The starting design was a 77-residue minibinder that lay with its first and third helices against the target, a plasmid stabilization system protein from Bacteroidota.

Target sequence: MNYKYVMHEEAVKDLVEAYLWYEKQREGLGGEFLSAIQNIVLRISLNPEVFAERSNRKYREATVRKFPYSVVFSVYKRKKEIFISSVHHHKRDPYKKYRA

Starting design: MSLEEYLEKLFKLMEKRFKDFPEFLPYYEKKKKKFVKAFAKAEPEDRLDLIFDFLNEIRKEWKKYKKKKKKKKKKKQ

Folding the sequences together gives this model.
Amino acid sequence: MNYKYVMHEEAVKDLVEAYLWYEKQREGLGGEFLSAIQNIVLRISLNPEVFAERSNRKYREATVRKFPYSVVFSVYKRKKEIFISSVHHHKRDPYKKYRA
Amino acid sequence: MSLEEYLEKLFKLMEKRFKDFPEFLPYYEKKKKKFVKAFAKAEPEDRLDLIFDFLNEIRKEWKKYKKKKKKKKKKKQ
Repeated sequence: MNYKYVMHEEAVKDLVEAYLWYEKQREGLGGEFLSAIQNIVLRISLNPEVFAERSNRKYREATVRKFPYSVVFSVYKRKKEIFISSVHHHKRDPYKKYRA
Repeated sequence: MSLEEYLEKLFKLMEKRFKDFPEFLPYYEKKKKKFVKAFAKAEPEDRLDLIFDFLNEIRKEWKKYKKKKKKKKKKKQ
């Protein structure tokens, strides 16, 4: 049973920002990141409920393999829809700041 | 920074990468033009797929081009 997915504009910005950053580190690394995102989004669309619920119980989080990112999403069963809220870097937790 | 500003940074990175490759640059410019038009018209639900398709297509063709160019260079050695 495949869910349709929709990405919040801020999540699209997260994706493009991350891709740009990885490509600047090494040519092709952004492509690897993109492939990992495509893989996890596919897995979410096929079986969203295997991913753990987060705080407030409205959001689920799926860890991106090999990268310090998670896809944060909500499931709308009646619409058969996944709403992707963010592509979140683990170190960009709102509670924590970068420290050297 | 807006999504449009992030996309412009991405386009500049790609342009810098491809500027010295006159056989590949026209291909990139054509694909970029098509992507920009499609993205401007896209519903939110289609935007992610458009980005994936654009970036993956460019990456695949760039890899193929570079592999072909390396093969020609080895033949001349």

Nothing was measured in a laboratory; every structure and every effect was a computed prediction.

Binder helix 1 followed a target helix, setting L3, Y6, L10 and L13 along the target's V12, K13, V16, E17, Y19, L20 and E23, while binder R17 formed a salt bridge with target E23. In helix 3, binder E45, L48 and D49 met the target strand from Y5 to M7, F52 rested against target L34, I37 and Q38, and L55 touched target Y19 and L34. Further along, binder W62 and K66 made polar contacts with E27 in a target loop.

## Candidate 1: E45→D

The change E45→D shortened a helix 3 side chain that lay against target V6. Benchmarked against the starting design, the variant ranked about equally for predicted binding and was not kept. Aspartate still reached target V6, suggesting that the extra methylene of glutamate was dispensable.

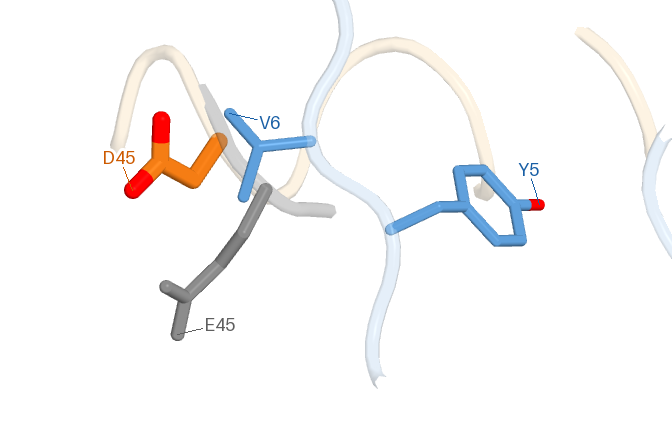
E45→D beside target Y5 and V6, with the old side chain in gray, the new one in orange and target residues in blue. Here and below, any dashes link polar atoms that lie close in one sampled model; a bond that most other predictions lack is treated as absent in the text.

## Candidate 2: Y6→L

Binder Y6, in helix 1, contacted target K13, V16 and E17 and hydrogen-bonded to the last of these. Placed in the working design, Y6→L shifted predicted binding favorably and was carried forward. Leucine stayed against target K13 and E17 but gave up the hydrogen bond and the V16 contact. A compact aliphatic group may have fitted the hydrocarbon stems of these charged residues better than the ring did.

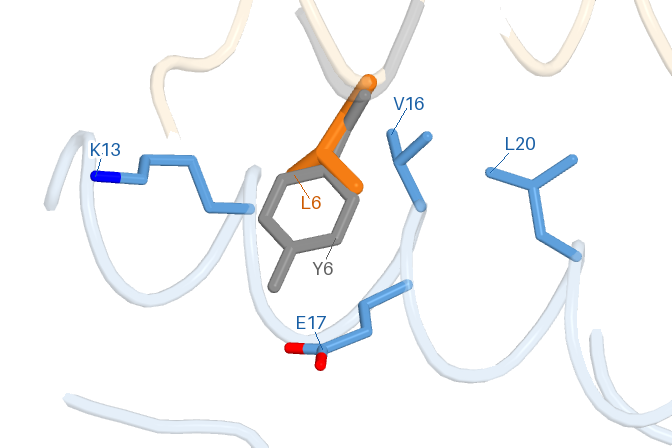
Y6→L with target K13, V16, E17 and L20.

## Candidate 3: R59→Q

R59→Q removed the charge from a helix 3 residue resting on target G31. The computed effect on binding was neutral, and arginine stayed. Glutamine only grazed target Y19, G28 and G31, while binder R17 gained a salt bridge to target E27. Since glycine offers no charged partner, the charge at binder position 59 probably mattered little.

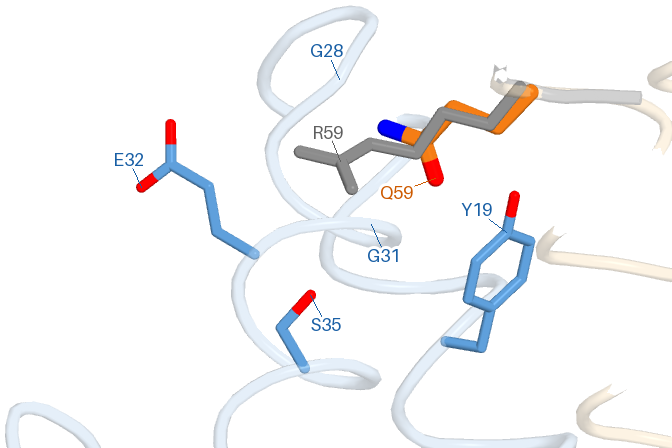
R59→Q with target Y19, G28, G31, E32 and S35.

## Candidate 4: K9→E

Binder K9, in helix 1, by now only brushed target L20. Carrying K9→E, the binder formed a modelled interaction that roughly matched that of the working design, which stood unchanged. Glutamate lightly touched target L20 and K24, and binder R17 added contact with target E23 and a salt bridge to E27. Tolerance of a charge reversal suggested a peripheral position.

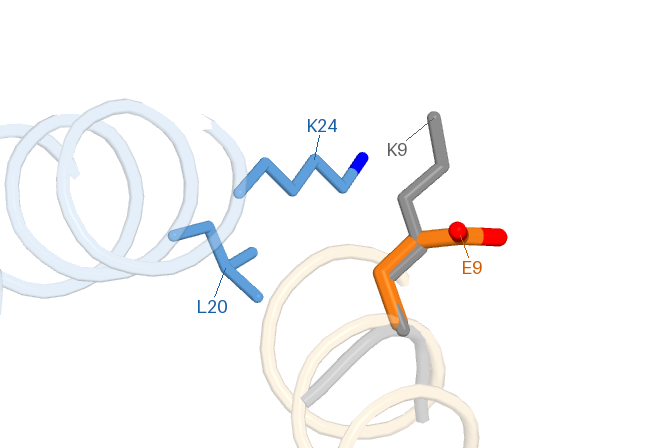
K9→E near target L20 and K24.

## Candidate 5: M14→F, P44→E and R47→Y

This candidate combined M14→F in helix 1 with P44→E and R47→Y in helix 3. The methionine had skimmed target Y19, whereas the proline and arginine had no lasting target contact. Predicted affinity improved, and all three changes entered the working design.

Binder F14 settled against target Y19, and Y47 grazed target E9. Binder E44 lay against that same glutamate and hydrogen-bonded to its backbone, although this brought like charges together. Binder R17 also gained a salt bridge to target E27. Aromatic packing, the new loop contact or removal of a helical proline could each have helped, but no single change could be credited.

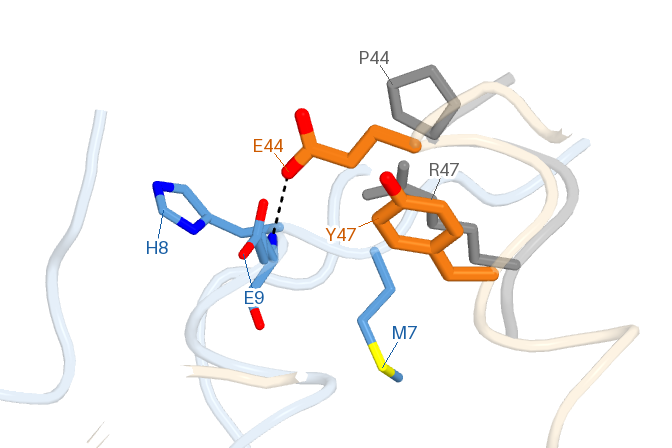
P44→E and R47→Y beside target M7, H8 and E9.

## Candidate 6: K9→E

K9→E recurred in the new background, where the lysine still made only glancing contact with target L20. Set against the working design, the variant ranked about level for predicted binding and was left aside. Glutamate touched target L20 just as lightly, again implying little dependence on this side chain.

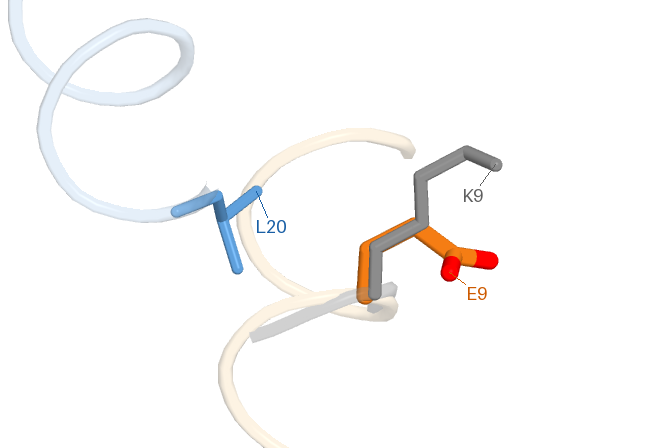
K9→E next to target L20.

## Candidate 7: M1→Y, D49→V and L55→W

Binder M1, at the chain's start, made a backbone hydrogen bond to target K13. In helix 3, D49 hydrogen-bonded to target Y5, and L55 lay against target Y19 and L34. Introduced together, M1→Y, D49→V and L55→W shifted predicted binding unfavorably and were discarded.

Binder Y1 preserved the backbone bond, V49 had no stable partner, and W55 added target G31 to the leucine's contacts. Binder L3 and L6 gained contacts, but L13, I51 and R59 parted from target K24, V16 and G31, respectively. The lost hydrogen bond or crowding by tryptophan might have been responsible, though the changes were not tested separately.

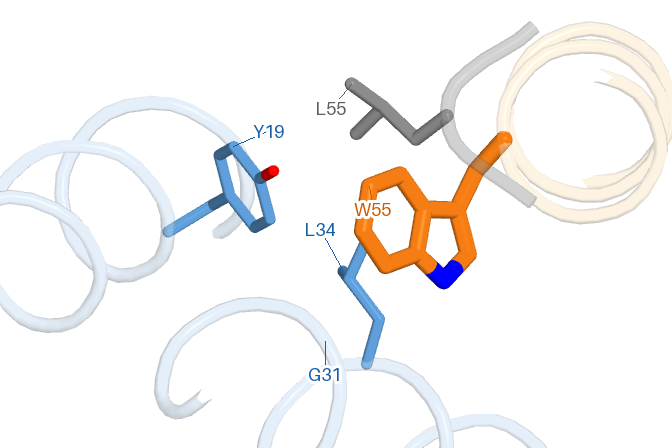
L55→W among target Y19, G31 and L34.

## Candidate 8: D20→N

Binder D20 occupied a loop and had no persistent contact with the target. With D20→N, the binder's computed interaction was about as strong as that of the working design, and aspartate remained. Asparagine likewise found no partner, presumably because the position lay outside the interface.

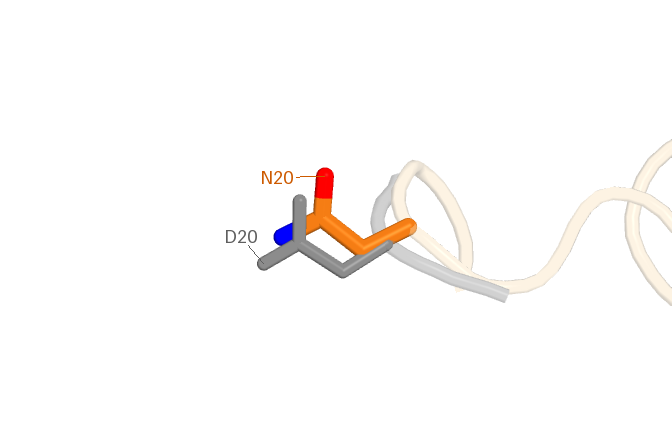
D20→N, with no target residue near enough to be drawn.

## Candidate 9: N56→Q

N56→Q lengthened a helix 3 amide that hydrogen-bonded to target Q38. Predicted affinity held steady, and the change was not adopted. Glutamine bonded to both target S35 and Q38, while binder L13 lost touch with target K24. The added bond may have been worth little because surface polar groups can bond to water instead.

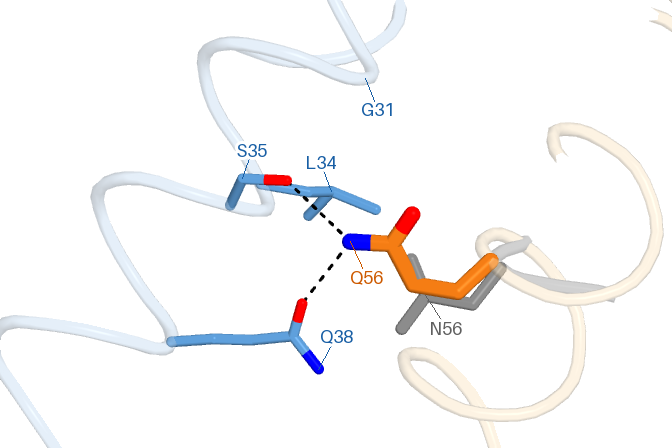
N56→Q with target G31, L34, S35 and Q38.

## Candidate 10: I51→V

I51→V trimmed a helix 3 side chain seated against target V16. Compared with the working design, the variant ranked much the same for predicted binding, so isoleucine stayed. Valine only brushed target V12 and V16, and binder L13 again left target K24. Close packing at this spot apparently contributed little.

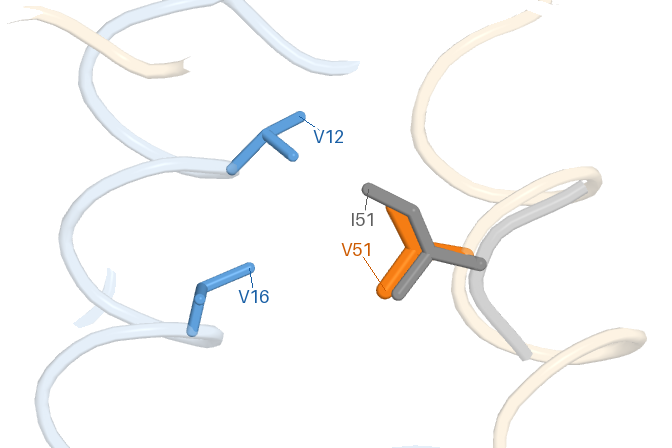
I51→V opposite target V12 and V16.

## Candidate 11: F52→R

Binder F52, in helix 3, nestled among target L15, L34, I37 and Q38. Placed in the working design, F52→R left predicted binding about where it was and was not retained. Arginine kept contact with target L34 and Q38 and hydrogen-bonded to target Y5. Meanwhile binder D49 lost its own bond to that tyrosine, and binder F14 left target Y19. Arginine's long stem and new bond may have compensated for the missing ring.

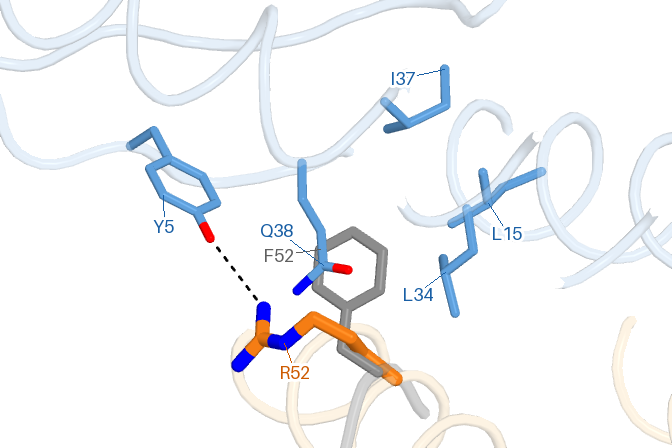
F52→R among target Y5, L15, L34, I37 and Q38.

## Candidate 12: L13→Y

In helix 1, binder L13 lay across target L20, E23 and K24. Introducing L13→Y did not appreciably shift modelled binding, and the working design kept leucine. Tyrosine retained target L20 and E23 and hydrogen-bonded to the latter, but the target K24 contact disappeared, as did the salt bridge from binder K66 to target E27. Gains and losses plausibly cancelled.

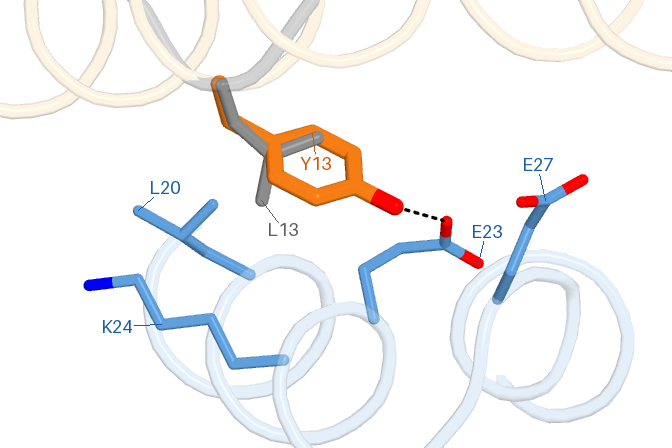
L13→Y with target L20, E23, K24 and E27.

## Candidate 13: E44→V

E44→V replaced the helix 3 glutamate that touched target E9 and bonded to its backbone despite their like charges. The predicted effect on binding was neutral, and glutamate remained. Valine still rested against target E9, with neither the bond nor the repulsion. Those may have offset each other, and the gain in candidate 5 seemed not to require glutamate specifically.

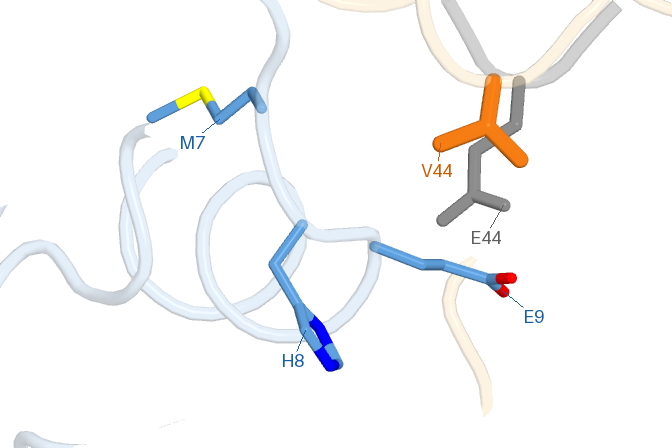
E44→V beside target M7, H8 and E9.

## Candidate 14: L3→K

Binder L3, early in helix 1, contacted target V12 and K13. Bearing L3→K, the binder was predicted to engage the target about as strongly as the working design did, and the change was set aside. Lysine kept target K13 and formed a salt bridge with E9 but lost V12. Binder E44 exchanged its contacts with target E9 for a backbone hydrogen bond to M7, and binder L48 reached target V41. The charge pair thus appeared to redistribute contacts without net benefit.

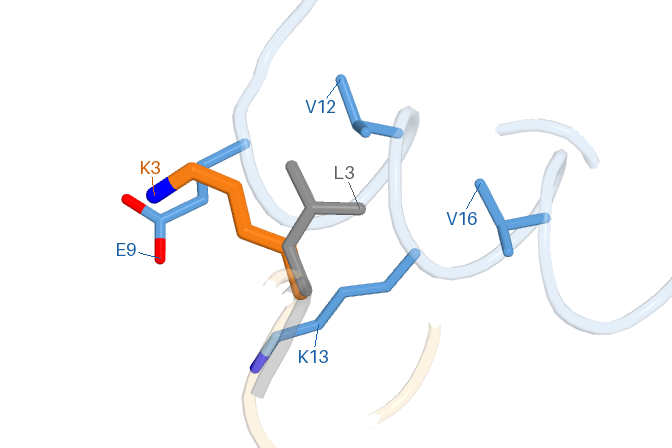
L3→K with target E9, V12, K13 and V16.

## Candidate 15: L13→M

L13→M put a more flexible chain in place of the leucine spanning target L20, E23 and K24. Expected affinity was essentially unchanged, so leucine again stayed. Methionine held target L20 and E23, while binder F14 lost contact with target Y19. As with tyrosine, covering target L20 and E23 seemed sufficient.

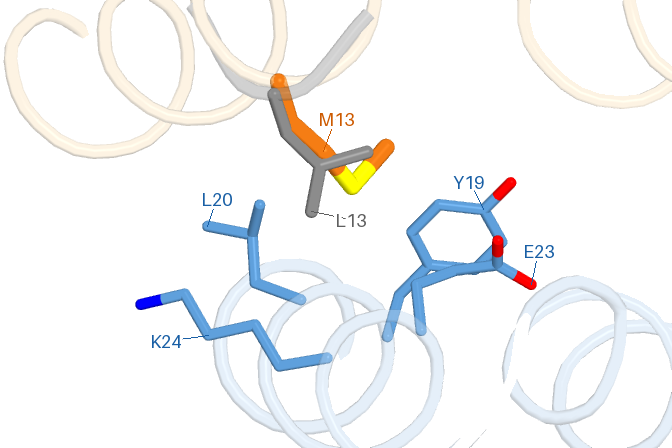
L13→M near target Y19, L20, E23 and K24.

## Candidate 16: L48→A

L48→A cut back a helix 3 leucine that leaned on Y5 and M7 of the target strand. Benchmarked against the working design, the variant ranked higher for predicted binding and replaced it. Alanine touched only target M7, and binder L13 lost target K24. The contacts alone did not explain the gain, although a small, helix-favoring residue may have let helix 3 sit more easily against the strand.

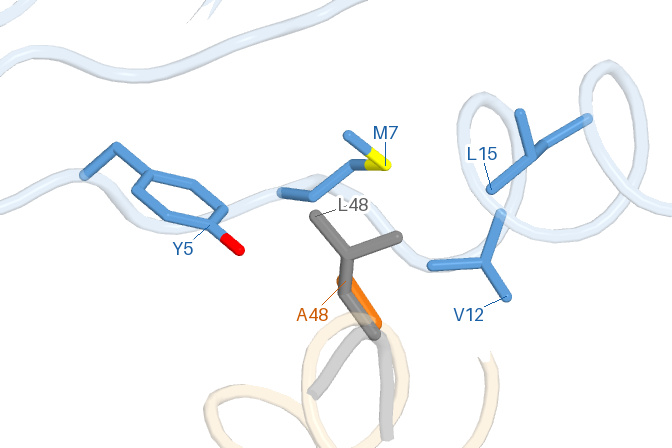
L48→A with target Y5, M7, V12 and L15.

## Candidate 17: L3→Q, L10→I and R17→Y

Along helix 1, binder L3 touched target V12 and K13, L10 lay against target Y19 and L20, and R17 formed salt bridges with target E23 and E27. Placed together in the working design, L3→Q, L10→I and R17→Y moved predicted binding unfavorably and were rejected.

The binder changed position on the target. Its Q3 hydrogen-bonded to target E9, I10 met target V16, and Y17 lay on target L20, E23 and K24. Binder L6 and F14 found new partners, while binder M1 lost its bond to target K13. Losing the salt bridges or altering the leucine packing may have displaced the helix, but the individual effects were not isolated.

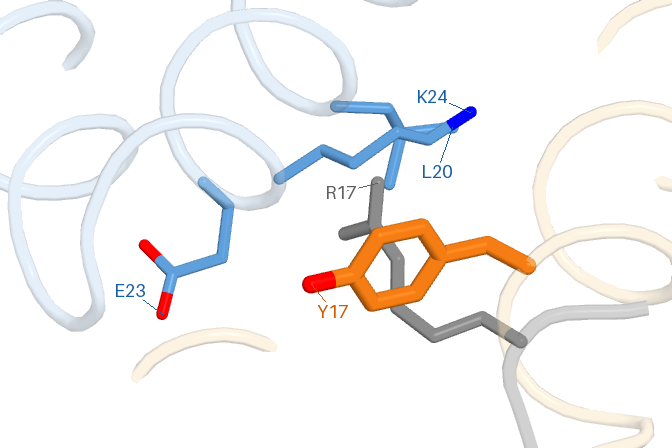
R17→Y with target L20, E23 and K24, the old binder superimposed on the new pose.

## The final design and the target's preferences

The best design overall was candidate 16, which carried Y6→L, M14→F, P44→E, R47→Y and L48→A. Its interface was confidently modelled, and it ranked far above the starting design for predicted binding.

Final design: MSLEELLEKLFKLFEKRFKDFPEFLPYYEKKKKKFVKAFAKAEEEDYADLIFDFLNEIRKEWKKYKKKKKKKKKKKQ

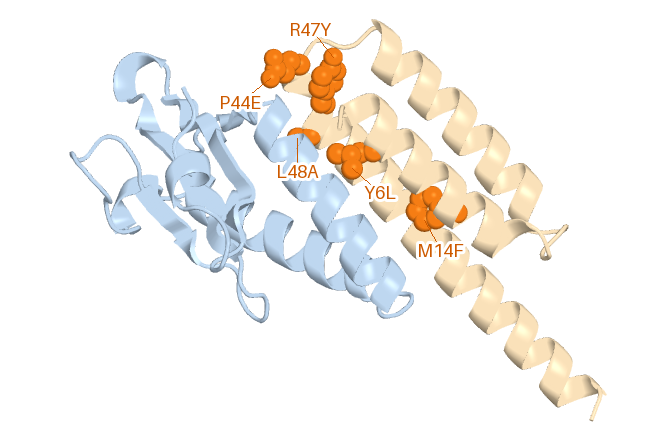
The whole final complex, with the target in pale blue, the binder in pale orange and side chains that differ from the start as orange spheres.

The predictions favored a largely hydrophobic binder face, with L3, L6, L10, L13 and F14 along the target helix from V12 to L20, and binder I51, F52 and L55 covering target L15, V16, Y19, L34 and I37. Polar contacts bordered this face: binder R17, W62 and K66 served the acidic patch of target E23 and E27, while binder D49 and N56 bonded to target Y5 and Q38, respectively. The clearest preferences were for smaller side chains, leucine over tyrosine at binder position 6 and alanine over leucine at 48. Binder F14, E44 and Y47 were favored as a group, with valine serving equally at 44.

Binder positions 3, 9, 13, 20, 45, 51, 52, 56 and 59 tolerated the single changes tried, and an added hydrogen bond or salt bridge there brought no predicted gain. The predictions disfavored the combination that enlarged binder L55 and removed D49, and the one that replaced L3, L10 and R17. With the caveat that these were joint changes, they favored keeping leucine at binder positions 10 and 55, a hydrogen-bonding partner for target Y5, and a positive charge facing target E23 and E27.